Side-chain changes in a minibinder against a TNase-like protein

An exposed strand asks a binder to satisfy backbone hydrogen bonds while also fitting the nonpolar, polar and charged side chains around it. The site considered here, on a TNase-like domain-containing protein from Weeksellaceae, combines such a strand with loops and a helix.

Target sequence: MRQPLFIIFFILFSSLKINAQVSGKFYSIKRVSDGDTVVIQDESDNQYKIRFIGIDAPESRNVGNRKQVQVFGSEAKTHLKKLLFNKKIRLEFDVQKIDRYGRTLAYVYLENGVFLNQYLLAKGYARIATFPPNIKYVEDFRKLEEKARRNKLGMWMYY

Starting binder, 89 residues: MKKKYEKLEEIIFNIVGPKMTEEEKRKLGRKLAREVAKEFRKEYGLFSKDEYKVDFEIVPVDELTKEYFLEDDPDEELTQYRVTFYRKK

Folding the sequences together gives this model.
């Protein structure tokens, strides 16, 4: 098992902000199921349903008797489709990797380093949804949601 | 037959700060590559310069990436580096 890499980069230039990310395996997107759920495909054509850890987008369609379309759900799904067009994603796992419904639980990154879970929260396309033990970024996510809510971004124009 | 390289690690650096000349960007890229090599040679047990290689590339930045990393400061620029660490044969 690979240890987390500590890259402590000391910059003599106090004006520089540095974000460093170790790249991993990138997956093609087969489809976007909802504003927080995608299906990916590996090089062997196996498909995996990925549920984004720590966030909950408004529902874009009815699912069973108890889950209903929510305001902004179609917009959140459409926005995620645009973000992922011709893109690949990298997954980062937390403690629990599969939920009770068989979905793969992951933090999702674009090839260019954009942390998609954070981006969606910051722009108001999802709310925080914390389920222990998957709490690696919960404090960062809480701050991003608070700012998006305060500024009435995305879904927060309605909720 | 030419030497063969096995990619071991790839790091994406997103650097935000004052605008740099192309020479300044290359100088920073070389510094990032040295730091990456310094860390990963230890991690992989590669102690001779004949055992590893490190490269950097300045990567084009799209609008989404600028939106994500840049704040509303017109004097700041985003430069993206891809630094790749290899094992040599």

All structures and binding effects described here come from prediction, not from experiment. Each mutant is compared with its parent, the best design so far. Changes always refer to the binder.

Mutant 1. E9V, V16T and T65A replace a salt bridge to target Arg2, packing against target Lys17 and a hydrogen bond to target Asn112, respectively. Together they make predicted binding stronger, and this mutant becomes the parent. Thr16 keeps the backbone bond to target Lys17, while Val9 and Ala65 only graze the target. These contacts do not explain the gain.

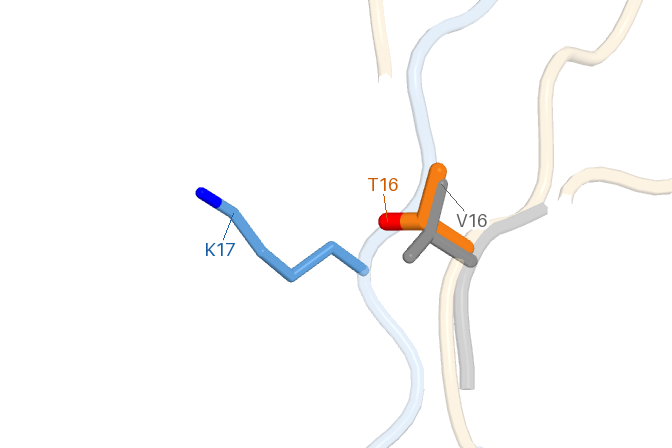
V16T beside target Lys17, with the old side chain gray, the new one orange and target residues blue. In every panel, a dashed line is a polar contact in that particular model; the discussion ignores those that don't recur across predictions.

Mutant 2. T16R, K31R, F40W and E43L alter residues touching target Lys17, Leu12, Pro4 and, lightly, Arg2. In their presence, modelled binding appears diminished. Trp40 shifts from target Pro4 to Val22, and Leu43 has no stable contact. Arg16 puts positive charge beside target Lys17, so repulsion may contribute.

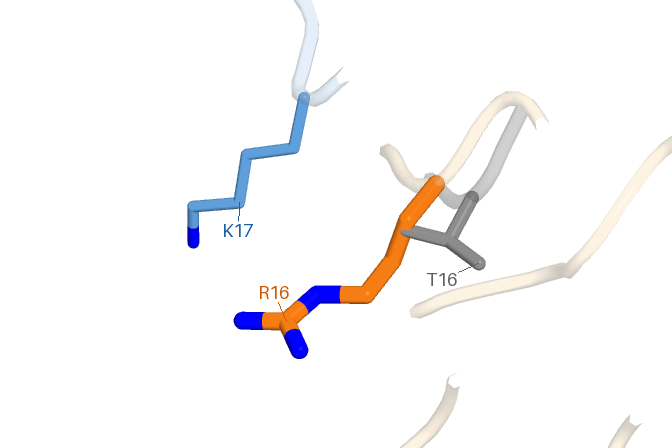
T16R beside target Lys17.

Mutant 3. E10V, N14Q, T16W and D62L replace residues hydrogen-bonded to target Ser23, Asn19, Lys17 and Asn112. The mutant is expected to lose much of its affinity. No reliable complex emerges; larger side chains at binder positions 14 and 16 may disturb strand pairing.

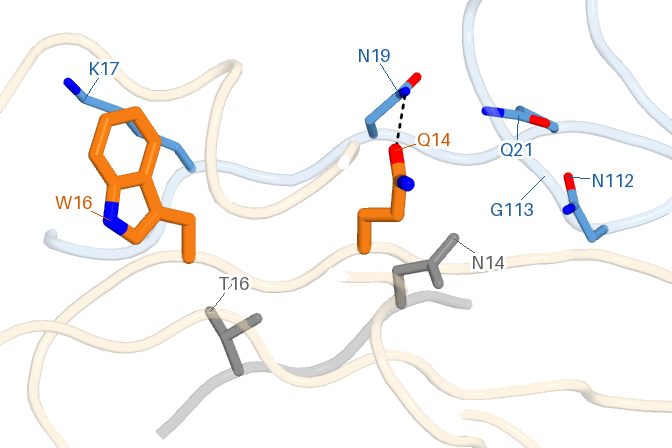
N14Q and T16W near target Lys17, Asn19 and Asn112.

Mutant 4. F13L, P18T and E67A are combined. Phe13 rests on target Ile18 and Ala20, Pro18 on target Ser15, and Glu67 bonds to target Tyr119 and Lys123. The predicted verdict is a greatly impaired binder. Leu13 keeps only target Ala20, Thr18 grazes target Leu16, and Ala67 loses both partners. New salt bridges from binder Asp72 and Asp73 apparently cannot offset these losses.

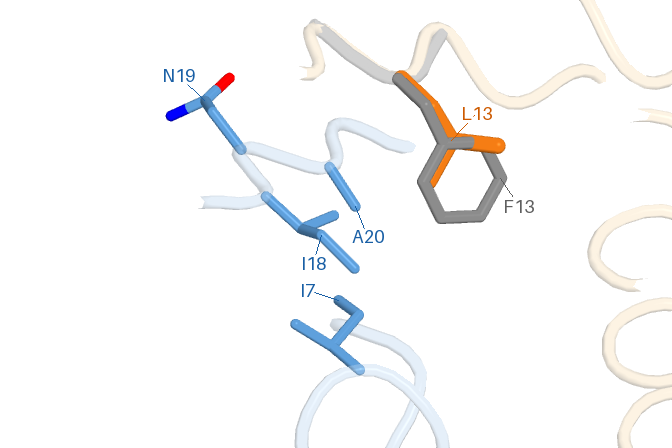
F13L near target Ile18 and Ala20.

Mutant 5. F13S, G17I and F69R alter the ring on target Ile18 and Ala20, a glycine grazing target Ser15 and Leu16, and the ring on target Asn19, Gly113 and Val114. They make computed binding far weaker. The binder cannot be placed with confidence, plausibly because polar side chains replace two nonpolar packing surfaces.

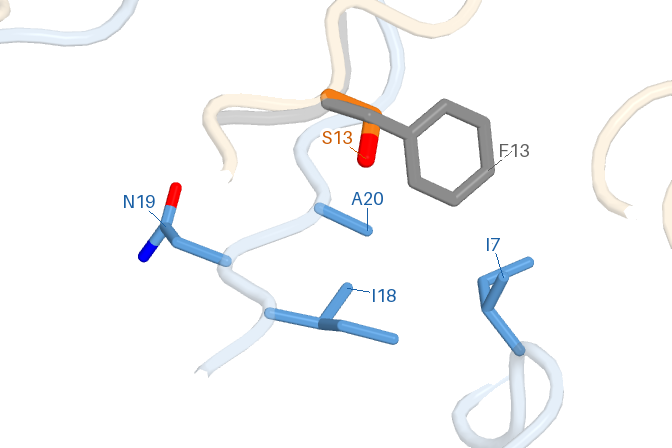
F13S overlaid on the parent's pose, near target Ile18 and Ala20.

Mutant 6. F13Y, Y68T and F69M change the same two rings plus Tyr68, which lies against target Val114, Phe115 and Tyr119 and hydrogen-bonds to target Gln118. With them, predicted binding appears sharply diminished. The pose is uncertain, but threonine is probably too short to reach the tyrosine's partners.

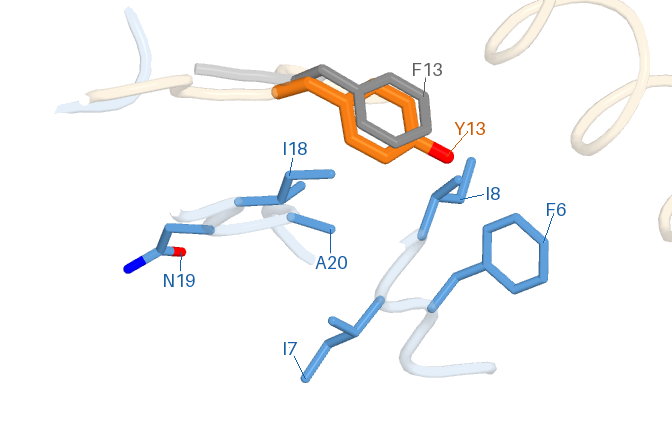
F13Y near target Phe6, Ile18 and Ala20.

Mutant 7. E10N, F40M and E67D alter the partners of target Ser23, Pro4, and Tyr119 with Lys123. The mutant is predicted to lose affinity. Asn10 retains its backbone pairing and Asp67 both polar bonds, whereas Met40 leaves target Pro4. That loss, shared with mutant 2, may contribute.

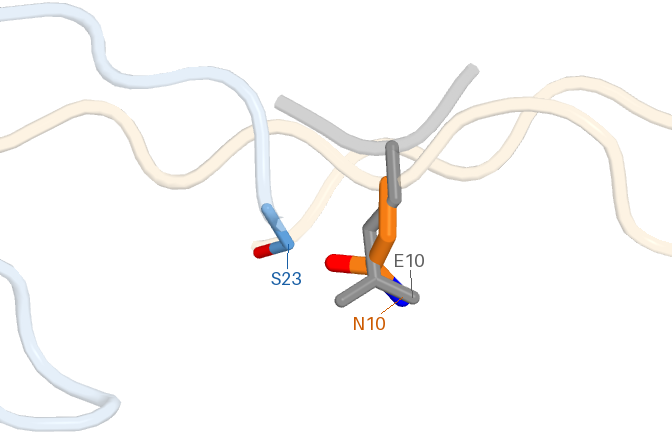
E10N beside target Ser23.

Mutant 8. I11V, I12L, I15V and E35A replace strand residues contacting target Val22, Gln21, Leu16 and Ile18, and a helix residue against target Ile8. The computed verdict is an improved binder, which becomes the parent. Leu12 and Val15 preserve their contacts, Val11 touches only lightly, and Ala35 meets target Phe9. Binder Asn14 trades a hydrogen bond to target Asn112 for one to Asn19, suggesting a better-seated strand.

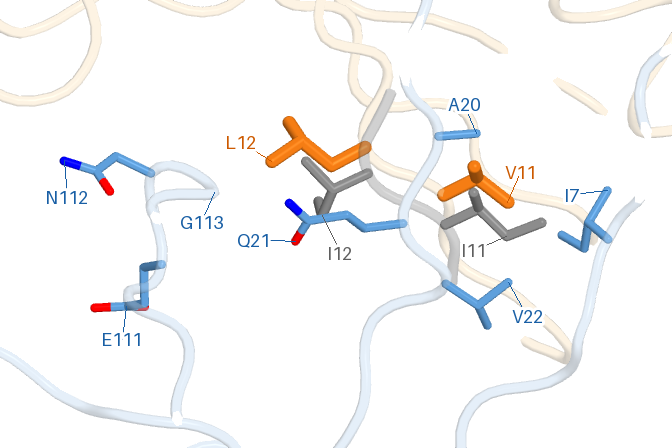
I12L and I11V near target Ala20, Gln21 and Val22.

Mutant 9. L12R, A35F, L64I and A65N are combined. Leu12 pairs with target Gln21, Ala35 touches target Phe9, Leu64 covers target Leu83, Val114 and Tyr119, and Ala65 meets target Asn112. The changes make predicted binding much weaker. Added charge or bulk may interfere, but without a dependable pose the cause is unresolved.

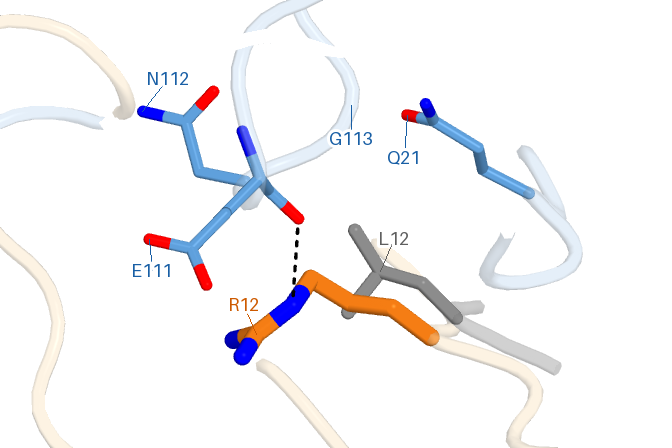
L12R near target Gln21, Glu111 and Asn112.

Mutant 10. V11I, L12T, T16V and Y68L affect a light contact around target Val22, backbone bonds to target Gln21 and Lys17, and the ring bonded to target Gln118. In their presence, modelled binding appears greatly diminished. No clear arrangement is found. Leucine lacks the ring and hydroxyl of Tyr68, a possible cause shared with mutant 6.

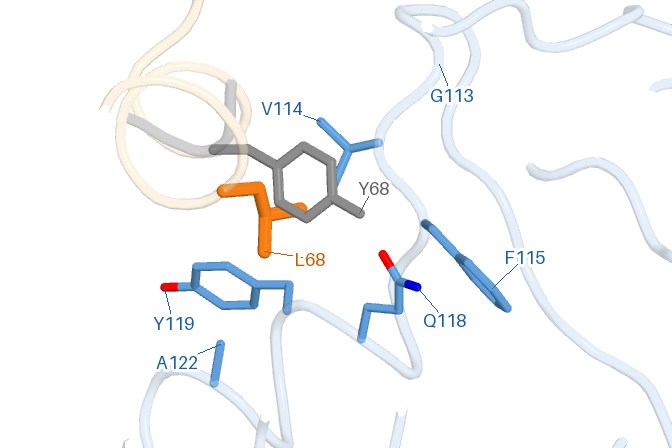
Y68L near target Val114, Phe115, Gln118 and Tyr119.

Mutant 11. E67D, E71M, D73E and D75G alter the partner of target Tyr119 and Lys123 and three loop residues lacking stable contacts. The mutant is expected to gain affinity and becomes the parent. Asp67 keeps both polar bonds, Met71 rests on target Ala122, and binder Asp72 gains a salt bridge to target Lys147. The newly engaged loop is the likely reason.

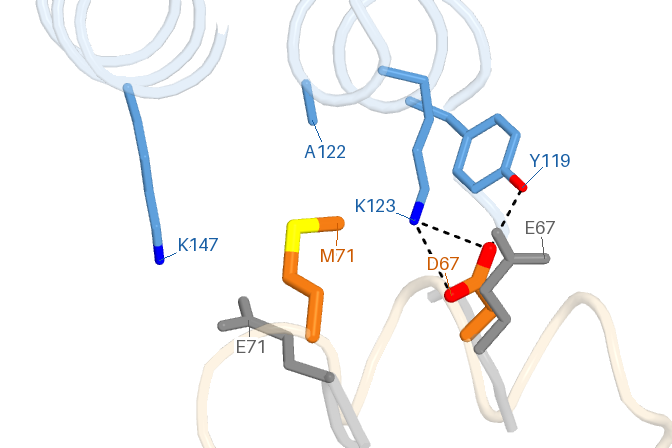
E67D and E71M near target Tyr119, Ala122, Lys123 and Lys147.

Mutant 12. V15I, T16V and A65I replace residues touching target Leu16 and Ile18, Lys17, and Asn112. The predicted verdict is a severely impaired binder. Those contacts persist and Ile65 also reaches target Val114, but binder Asn14 loses a hydrogen bond, and binder Asp62 and Asp67 lose packing. Bulk at position 65 may displace its neighbours.

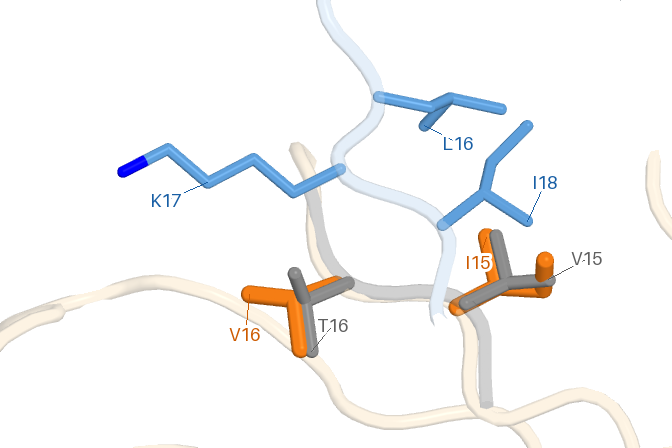
V15I and T16V near target Leu16, Lys17 and Ile18.

Mutant 13. V9E, L12V, E39K and L64K are combined. Val9 and Glu39 graze target Val22 and Leu5, Leu12 pairs with target Gln21, and Leu64 covers target Leu83 and Tyr119. The changes make computed binding far weaker. Placement is unreliable; lysine at position 64 plausibly suits that nonpolar patch poorly.

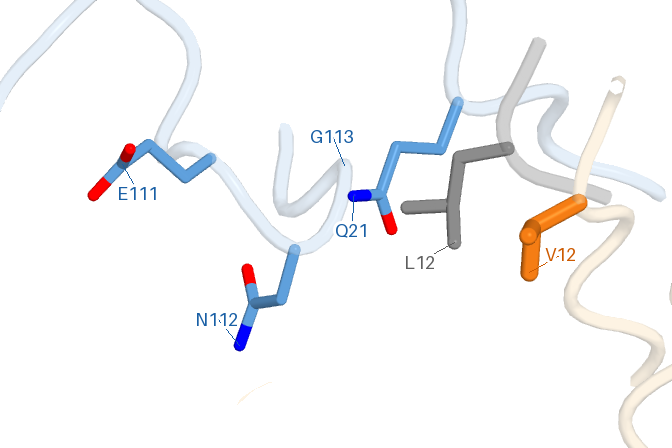
L12V near target Gln21 and Asn112.

Mutant 14. L12Y, N14H and D62H replace residues hydrogen-bonded to target Gln21, Asn19 and Asn112. With them, predicted binding appears strongly diminished. The complex is poorly defined, perhaps because three rings crowd the site or cannot reproduce its hydrogen-bond geometry.

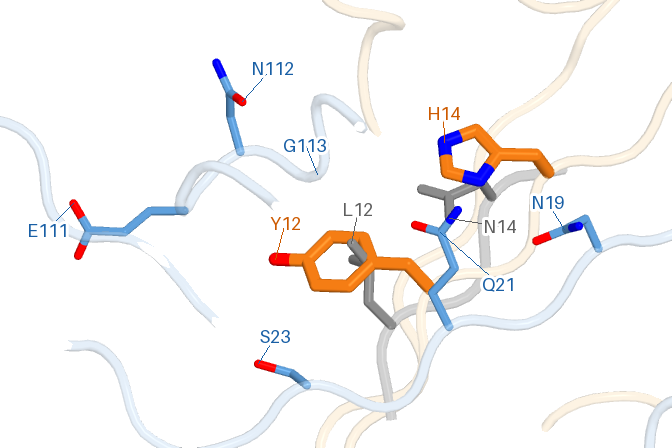
L12Y and N14H near target Asn19, Gln21 and Asn112.

Mutant 15. A65R, M71A and Q80R alter packing against target Asn112 and Ala122 and a hydrogen bond to the backbone of target Asn112. The mutant is expected to lose a great deal of affinity. No trustworthy pose results. Two arginines may crowd that target loop, while alanine lacks methionine's reach.

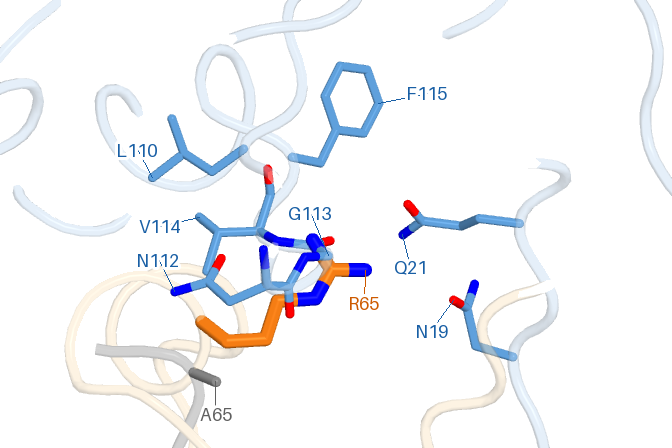
A65R overlaid on the parent's pose, near target Asn112 and Val114.

Mutant 16. E10V, K31E, P60E and D67E change the partner of target Ser23, two residues without stable contacts, and the partner of target Tyr119 and Lys123. The computed verdict is a roughly equivalent binder, and the parent is retained. Val10 keeps the backbone pairing and Glu67 both polar bonds, suggesting that position 10 acts mainly through its backbone and that either acid serves at 67.

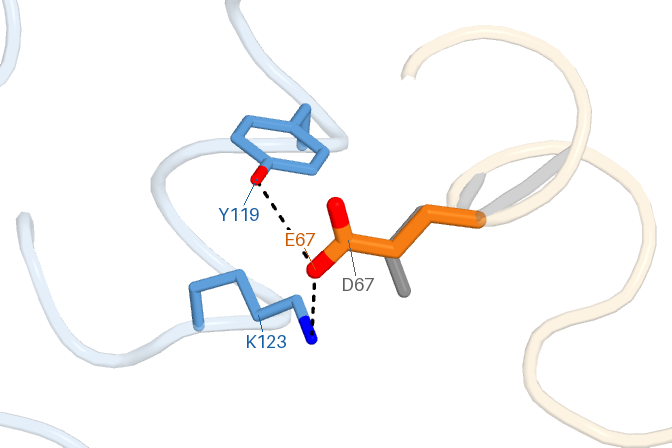
D67E beside target Tyr119 and Lys123.

Mutant 17. V11W, L12Y, D62L and Q80H replace two strand residues near target Gln21 and two hydrogen-bond partners of target Asn112. They make predicted binding much weaker. The binder has no well-defined position, possibly reflecting crowding along the strand and lost polar contacts.

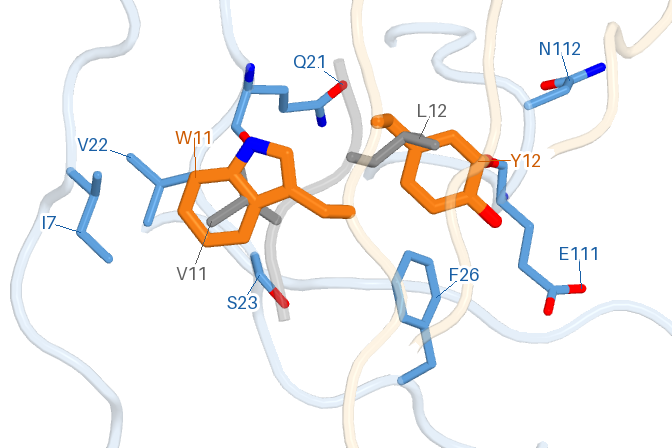
L12Y and V11W near target Gln21, Val22 and Asn112.

Mutant 18. F13H, G17I, D62T and L64A are combined. Phe13 contacts target Phe6, Ile18 and Ala20, Gly17 grazes target Ser15 and Leu16, Asp62 bonds to target Asn112, and Leu64 covers target Leu83 and Tyr119. With these changes, modelled binding appears greatly diminished. No convincing complex forms; reduced nonpolar surface at positions 13 and 64 is a plausible cause.

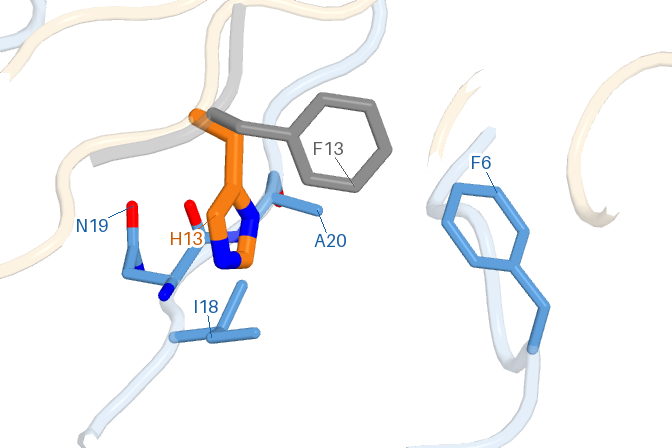
F13H overlaid on the parent's pose, near target Phe6, Ile18 and Ala20.

The best design is mutant 11, which also carries the changes of mutants 1 and 8. It is predicted to bind far better than the starting binder, with a confidently modelled interface.

Final sequence: MKKKYEKLVEVLFNVTGPKMTEEEKRKLGRKLARAVAKEFRKEYGLFSKDEYKVDFEIVPVDELAKDYFLMDEPGEELTQYRVTFYRKK

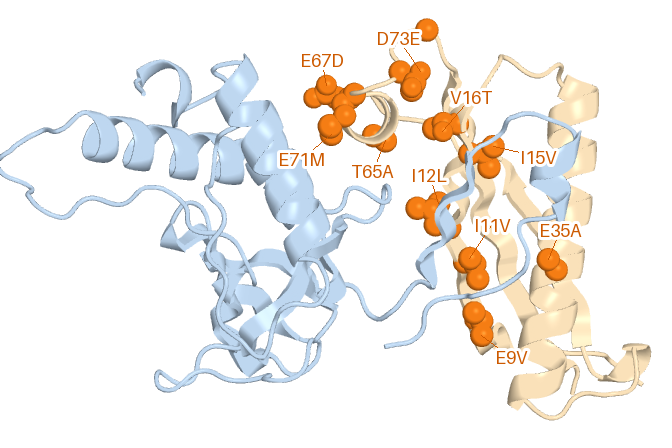
The final complex, with the target pale blue, the binder pale orange and side chains differing from the start as orange spheres.

The predictions favor a binder strand whose positions 10, 12, 14 and 16 pair with the backbone of target Ser23, Gln21, Asn19 and Lys17. The preferred strand has Leu12, a hydrogen-bonding Asn14 and Thr16, with nonpolar Phe13 and Val15 against target Ile18 and its neighbours.

On the binder's second helix and adjoining loop, they favor leucine at 64, a small residue at 65, an acid at 67 for target Tyr119 and Lys123, and aromatic Tyr68 and Phe69. Binder Met71 and Asp72 extend the interface to target Ala122 and Lys147, while binder Asp62 and Gln80 hydrogen-bond to target Asn112.

They disfavor bulky additions along the strand or around target Asn112, positive charge beside target Lys17, and loss of the aromatic contacts. Because every mutant combines several changes, these preferences for single positions remain inferences.